# Substitutions in a minibinder against a lipocalin-like domain

The target was a lipocalin-like domain-containing protein.

Target sequence: MKLLRLYALAALLGGTVLLPAAAPAQPPTQQAAAQALVGKWRHQTMLRTVDGQALPPQPSGGAGVAEFRSDGTWSMQGPGALSSGTYRWLDAKRIEQTLEQSTSEYEIGEASIRYVKIQGDHLTLTRVQDRKEMDKLMPPATPGTKRPDQMIVTNLFTRLPAD

Starting binder sequence: DLFPGYIFLVRGFKLVDGETEYVVTIANKKFFLDVFIEKDEKGNVVNLEVLVIGKPDEKLSREGLFKLLSQFLDKEQIEKVIKTVFGE

Computed backbone of the complex, before any changes:
């Protein structure tokens, strides 16, 4: 599905960061979340809220697979779309994802924050985009329209079996 | 306000192959429309996809949608979107 391909890449955006030689000690809940995130995840649904108004859920039909690796790399593969990069934990609930390669030029080389929630085989990744981030992508203002100030994108995944 | 009670968002970004994609989103809590428009380097529309969930109410007019999409699409392409949104 071409639709998920482009939105999923934009929602997973990134930049380039090398892992430090020695990571500081992590709290036990962050360590558990980091271990739980590692693996492959099938994308199921994207939810969006624009200026506080929830849009109808956008199912992907199971198109798209994200992978998070223990070495701090990630990738996303969908029909006709690829992206990859690095990630690091900021705390027990947040990662910073860096986009290094993508079929879309949008935000290559940039990092963005994702809120992570894992409940068994269910992963939720949430990104908050403010006006400044959205303005990078917006064409000149369309007469009779109002530009949004915030979009919240939530991607829902289910865990795939280990290879 | 062209579509009272609806969220309206237009985004555009450049693809690595030199094409540009525009994504027009119009939605409320019961209706969702995404119009995906890919243009080549010369500005020609090379792909048009429409995703519709639910039914619009009377505040989303054919005339308003035509006016909005005229910035990106020609008349025949807009009629295809309108046909998909309102059902034929």
């Amino acid at each position: 599905m071409k639709l998920l391909r482009l939105y999923a890449l934009a929602a997973l955006l990134g930049g380039t960061v090398l892992l430090p030689a020695a990571a500081p000690a992590q709290p036990p809940t962050q360590q558990a979340a980091a271990q739980a995130l590692v693996g492959k995840w099938r994308h199921q649904t994207m939810l969006r809220t624009v200026d506080g108004q929830a849009l109808p859920p956008q199912p992907s039909g199971g198109a798209g697979v994200a992978e998070f690796r223990s070495d701090g790399t990630w990738s996303m593969q969908g029909p006709g779309a690829l992206s990859s990069g690095t990630y690091r934990w900021l705390d027990a609930k947040r990662i910073e994802q860096t986009l290094e390669q993508s079929t879309s030029e949008y935000e290559i080389g940039e990092a963005s924050i994702r809120y992570v929630k894992i409940q068994g085989d269910h992963l939720t990744l949430t990104r908050v985009q403010d006006r400044k981030e959205m303005d990078k992508l917006m064409p000149p203002a369309t007469p009779g329209t109002k530009r949004p100030d915030q979009m919240i994108v939530t991607n829902l995944f289910t865990r795939l079996p280990a290879d | 306000d062209l579509f009272p009670g609806y969220i309206f968002l237009v985004r555009g970004f450049k693809l690595v192959d030199g094409e540009t994609e525009y994504v027009v989103t119009i939605a409320n809590k019961k209706f969702f429309l995404d119009v995906f428009i890919e243009k080549d380097e010369k500005g020609n529309v090379v792909n048009l996809e429409v995703l519709v969930i639910g039914k619009p109410d009377e505040k989303l007019s054919r005339e308003g949608l035509f006016k909005l999409l005229s910035q990106f699409l020609d008349k025949e392409q807009i009629e295809k979107v309108i046909k998909t949104v309102f059902g034929e």

All structures and binding effects described here were computed, not measured.

## The first strand and the loop after it

Step 1 changed Phe8 to Ile in the binder's first strand. Carrying this substitution, the binder was predicted to bind like the baseline, here the starting design. Both side chains lay against target Thr145, suggesting that this contact needed no aromatic ring. Phe8 was retained.

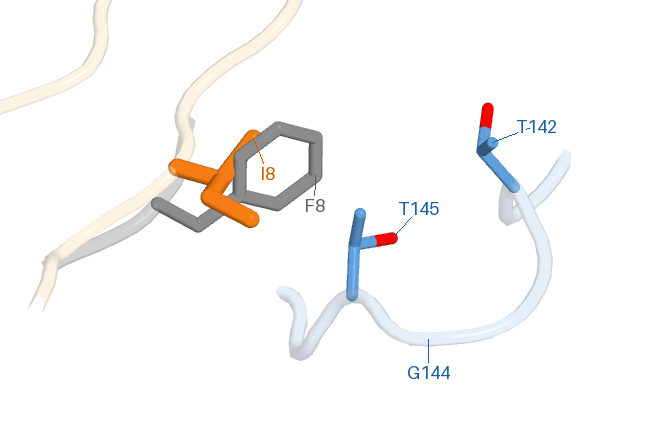
Phe8 to Ile, with the old side chain in gray, the new one in orange, and target Thr142, Gly144 and Thr145 in blue. The close-ups each come from a single predicted structure, whose polar contacts are dashed; the text counts only contacts that most of the models share.

In step 2, introducing Val16 to Phe into the loop after that strand left predicted affinity essentially unchanged. Valine touched target Thr103 and Glu105 and shared a backbone hydrogen bond with Thr103. Phenylalanine spread across target Ser102, Ser104, Glu105 and Ile108 but lost that bond, possibly an even trade. Val16 stayed.

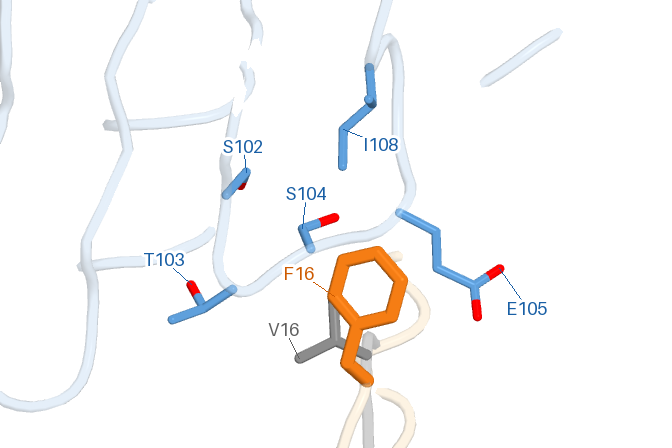
Val16 to Phe beside target Ser102, Thr103, Ser104, Glu105 and Ile108.

The Phe8 to Gly variant of step 3 showed about the same modelled binding and was not adopted. Glycine only grazed target Thr145 and Lys146, while binder Leu68 shifted from target Thr142 to Thr145. Either the ring had contributed little or such rearrangements compensated for its removal.

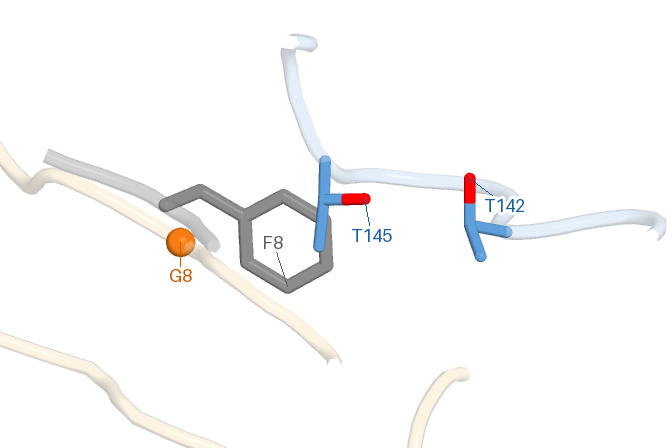
Phe8 to Gly near target Thr142 and Thr145.

Carrying Ile7 to Val in its first strand, the binder of step 4 was expected to match the baseline, which remained in place. Valine, one carbon smaller, still reached target Val50, Gln53 and Leu55, so either branched side chain appeared sufficient.

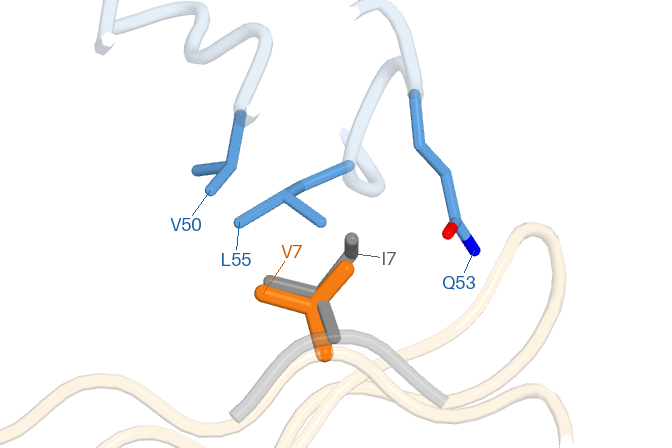
Ile7 to Val beside target Val50, Gln53 and Leu55.

In step 5, introducing Leu9 to Phe into the same strand increased predicted affinity, making this variant the baseline. Leucine had rested against target Met138, Pro148 and Met151, whereas phenylalanine met Val50, Pro148 and Met151. The larger ring probably filled this nonpolar patch better. Nearby, binder Phe8 took over from Leu2 against target Gly144.

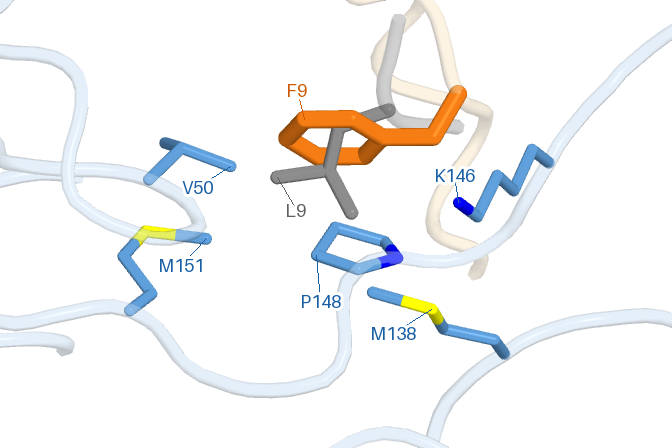
Leu9 to Phe among target Val50, Met138, Pro148 and Met151.

The variant of step 6, combining Leu2 to Glu with Phe9 to Val, showed greatly reduced computed binding and was discarded. It could not be placed reliably on the target, so its contacts were unknown. Binder Leu2, in a loop, had only skimmed target Pro143 and Gly144. Removing the well-seated Phe9 ring therefore seemed the likelier cause, although the added charge could also have mattered.

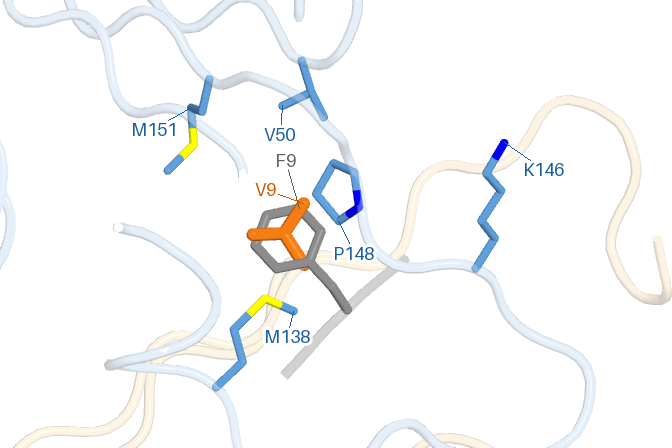
Phe9 to Val, shown with target Val50, Met138, Pro148 and Met151.

Carrying Leu15 to Tyr at the end of its first strand, the binder of step 7 was predicted to bind worse than the baseline. Tyrosine preserved leucine's contact with target Ser104 and also reached Lys2. However, binder Val16 no longer nestled against target Thr103, and binder Glu38 lost its salt bridge to target Arg5. These losses may have outweighed a new bridge between binder Glu19 and target Lys2. Leu15 stayed.

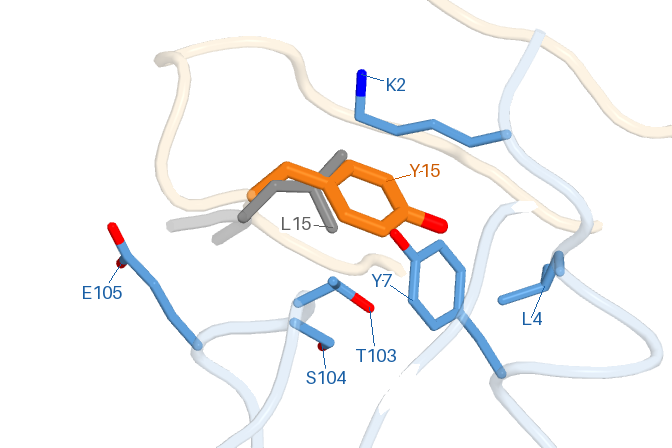
Leu15 to Tyr near target Lys2, Thr103 and Ser104.

## The third strand and its neighbors

In step 8, introducing Phe32 to Trp into the third strand decreased predicted affinity, so Phe32 was retained. Both rings touched target Arg48, Leu55, Pro56 and Gln58, and tryptophan added Met46. Although binder Val16 lost its packing against target Glu105, the contacts offered no clear explanation for the decline.

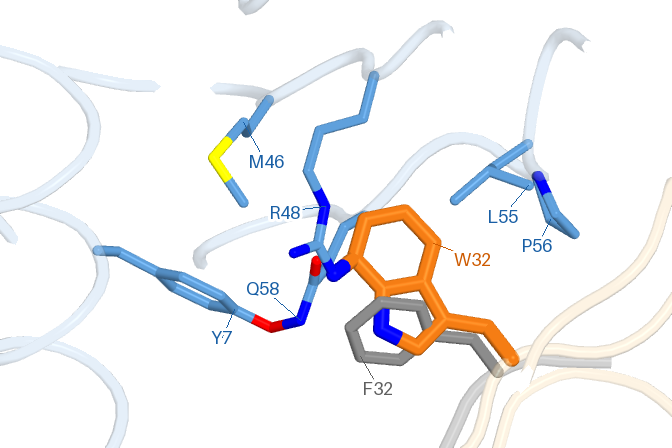
Phe32 to Trp beside target Met46, Arg48, Leu55, Pro56 and Gln58.

The variant of step 9, with Phe32 to Tyr, Asp34 to Ile and Phe36 to Leu along that strand, showed reduced modelled binding and was set aside. Tyrosine added hydrogen bonds to target Arg48 and Gln58. Isoleucine, however, could not replace aspartate's salt bridge to target Arg48 or its hydrogen bond to Tyr7, and leucine lost the ring's contacts with target Leu3 and Leu6. Losing the charge pair was a plausible cost, though it was not tested alone.

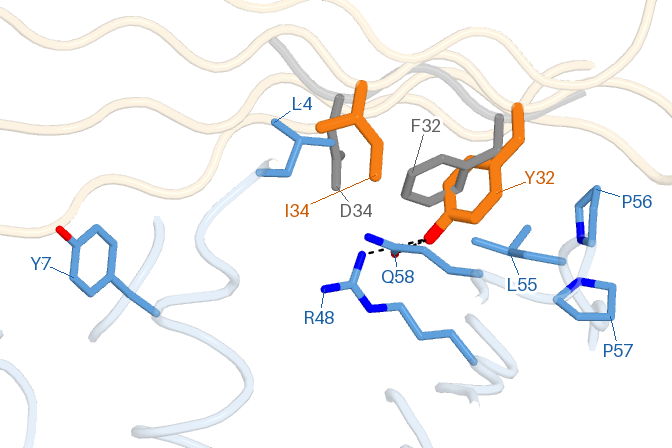
Phe32 to Tyr and Asp34 to Ile near target Tyr7, Arg48, Pro56 and Gln58.

Carrying Lys29 to Ile, Phe31 to Val and Leu51 to Ser, the binder of step 10 was expected to bind far worse than the baseline and was dropped. No dependable model of the complex emerged. Binder Lys29, in a loop, and Phe31, in the third strand, had been peripheral, while Leu51, in the fourth, had lain against target Leu3, Tyr7 and Gln58. Shrinking the hydrophobic residues may have damaged this packing or the binder's own fold.

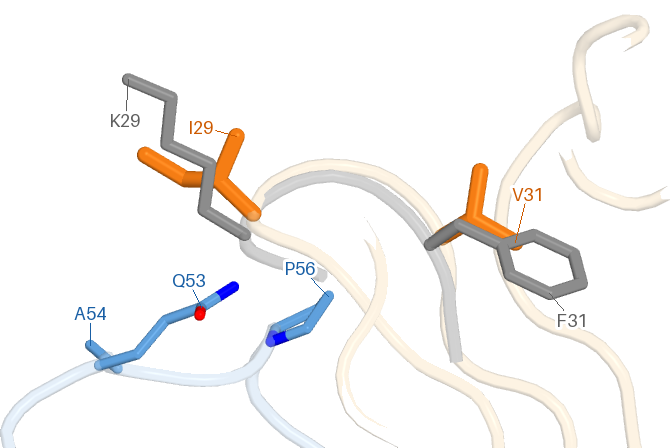
Lys29 to Ile and Phe31 to Val, shown with target Gln53, Ala54 and Pro56.

## The first strand and the surrounding sheet

In step 11, introducing Phe9 to Leu and Phe13 to Asp into the first strand decreased predicted affinity, and the baseline stood. Leucine touched target Met138 and Pro148 but gave up Val50 and Met151. Aspartate exchanged the ring's contact with target Tyr106 for one with Leu6 and a hydrogen bond to Ser104. Reversing step 5 probably contributed, leaving aspartate's own effect uncertain.

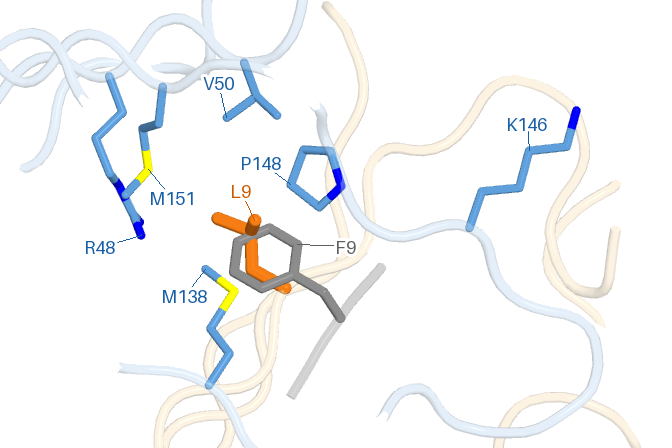
Phe9 to Leu among target Val50, Met138, Pro148 and Met151.

The variant of step 12, pairing Phe8 to Val with Phe36 to Thr, showed improved computed binding and became the baseline. Valine stayed against target Thr145 and gained a backbone hydrogen bond with Lys146. Threonine left target Leu3 and Leu6 without finding a stable partner. Elsewhere, binder Gln71 formed a hydrogen bond to the backbone of target Pro143. Both new residues are beta-branched and suit strands, which may have helped align the backbone, but beta-branched Ile8 alone had been neutral, and neither substitution could be credited separately.

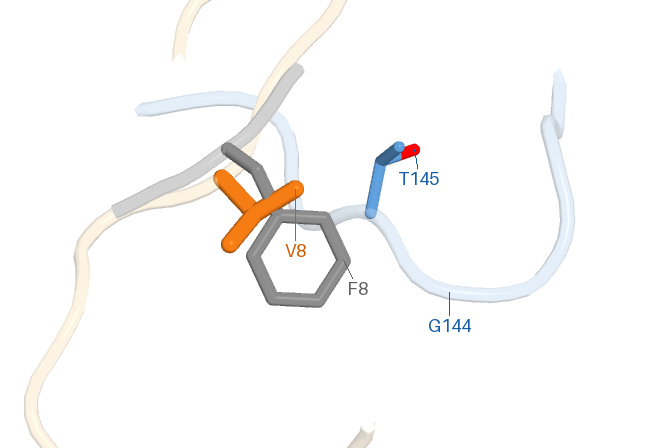
Phe8 to Val beside target Gly144 and Thr145.

Carrying Tyr22 to Ile and Asn28 to Leu in its second strand, the binder of step 13 was predicted to bind worse than the baseline. Position 22 lost a faint contact with target Pro139, and position 28 remained at the fringe of target Gln53 and Pro56. These marginal contacts did not explain the result, and neither substitution was kept.

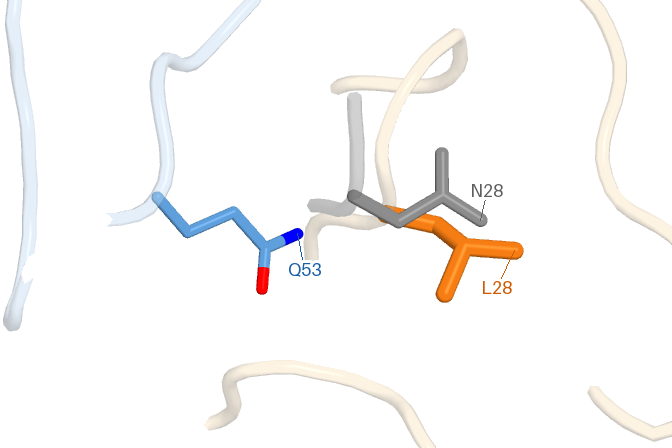
Asn28 to Leu near target Gln53.

In step 14, introducing Gly12 to Lys, Tyr22 to Val and Ile53 to Ser increased predicted affinity, and all were carried forward. In the first strand, Lys12 made a backbone hydrogen bond with target Leu137, which glycine had made in the starting design but lacked in the baseline. Val22 had no lasting target contact, and Ser53, in the fourth strand, traded packing against target Gln58 for a light touch on Pro56 and Pro57. Replacing flexible glycine may have steadied the strand, though its effect was not isolated.

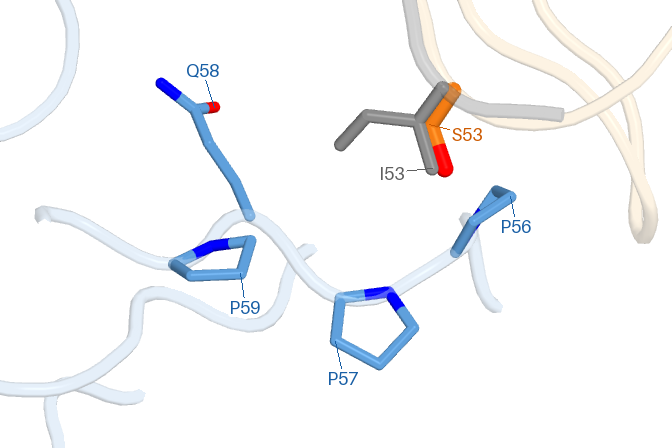
Ile53 to Ser near target Pro56, Pro57, Gln58 and Pro59.

The variant of step 15, with Val16 to Thr, Glu21 to Gln and Lys29 to Pro, showed essentially unchanged modelled binding and was not adopted. Threonine kept valine's backbone hydrogen bond with target Thr103 and added a side-chain bond to that residue's backbone. Position 21, in the second strand, moved from target Leu4 to Leu6, and proline settled closer to target Gln53. The added bond may only have replaced one with water.

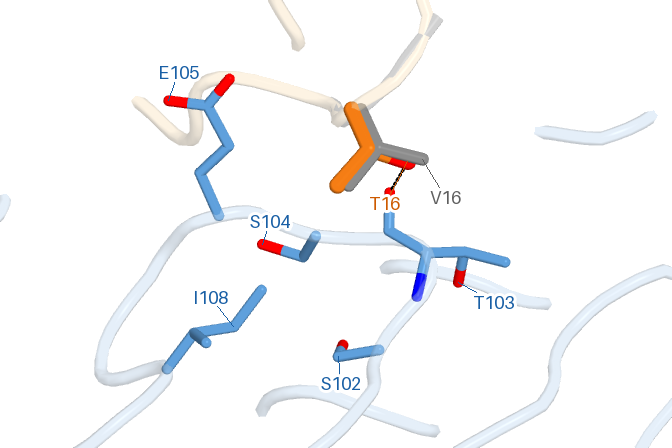
Val16 to Thr beside target Thr103, Ser104 and Glu105.

## The interface as a whole

The best design came from step 14 and was predicted to bind far better than the start. It carried Phe8 to Val, Leu9 to Phe, Gly12 to Lys, Tyr22 to Val, Phe36 to Thr and Ile53 to Ser.

Final binder sequence: DLFPGYIVFVRKFKLVDGETEVVVTIANKKFFLDVTIEKDEKGNVVNLEVLVSGKPDEKLSREGLFKLLSQFLDKEQIEKVIKTVFGE

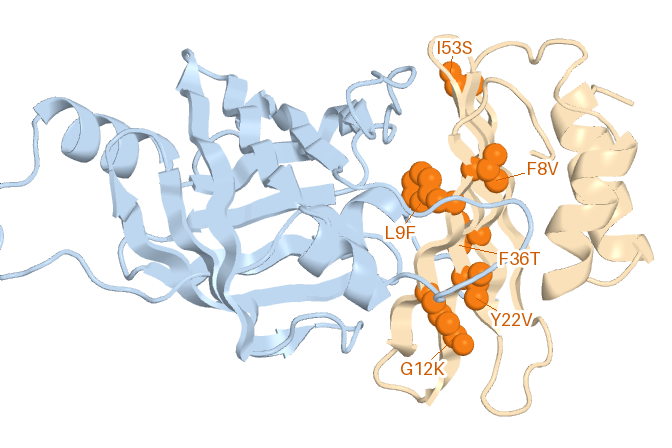
The final complex, with the target in pale blue, the binder in pale orange and the side chains that differ from the start as orange spheres.

The predictions favored a first strand and adjoining loop fastened by backbone hydrogen bonds, from binder positions 8, 12, 14 and 16 to target Lys146, Leu137, Glu105 and Thr103, respectively. The clearest side-chain preference was phenylalanine at position 9, against target Val50, Met138, Pro148 and Met151. The favored design also kept a branched nonpolar residue at position 7, Phe13 against target Tyr106 and Leu137, Leu15 against target Ser104, Phe32 against target Pro56 and Gln58, and acidic Asp34 opposite target Arg48.

Binder positions 8 and 16 tolerated varied side chains, but larger aromatics at 15 and 32 were disfavored despite reaching more of the target. So were the combinations that removed Phe9, Phe13, Asp34 or Leu51, although the individual costs within them remained uncertain.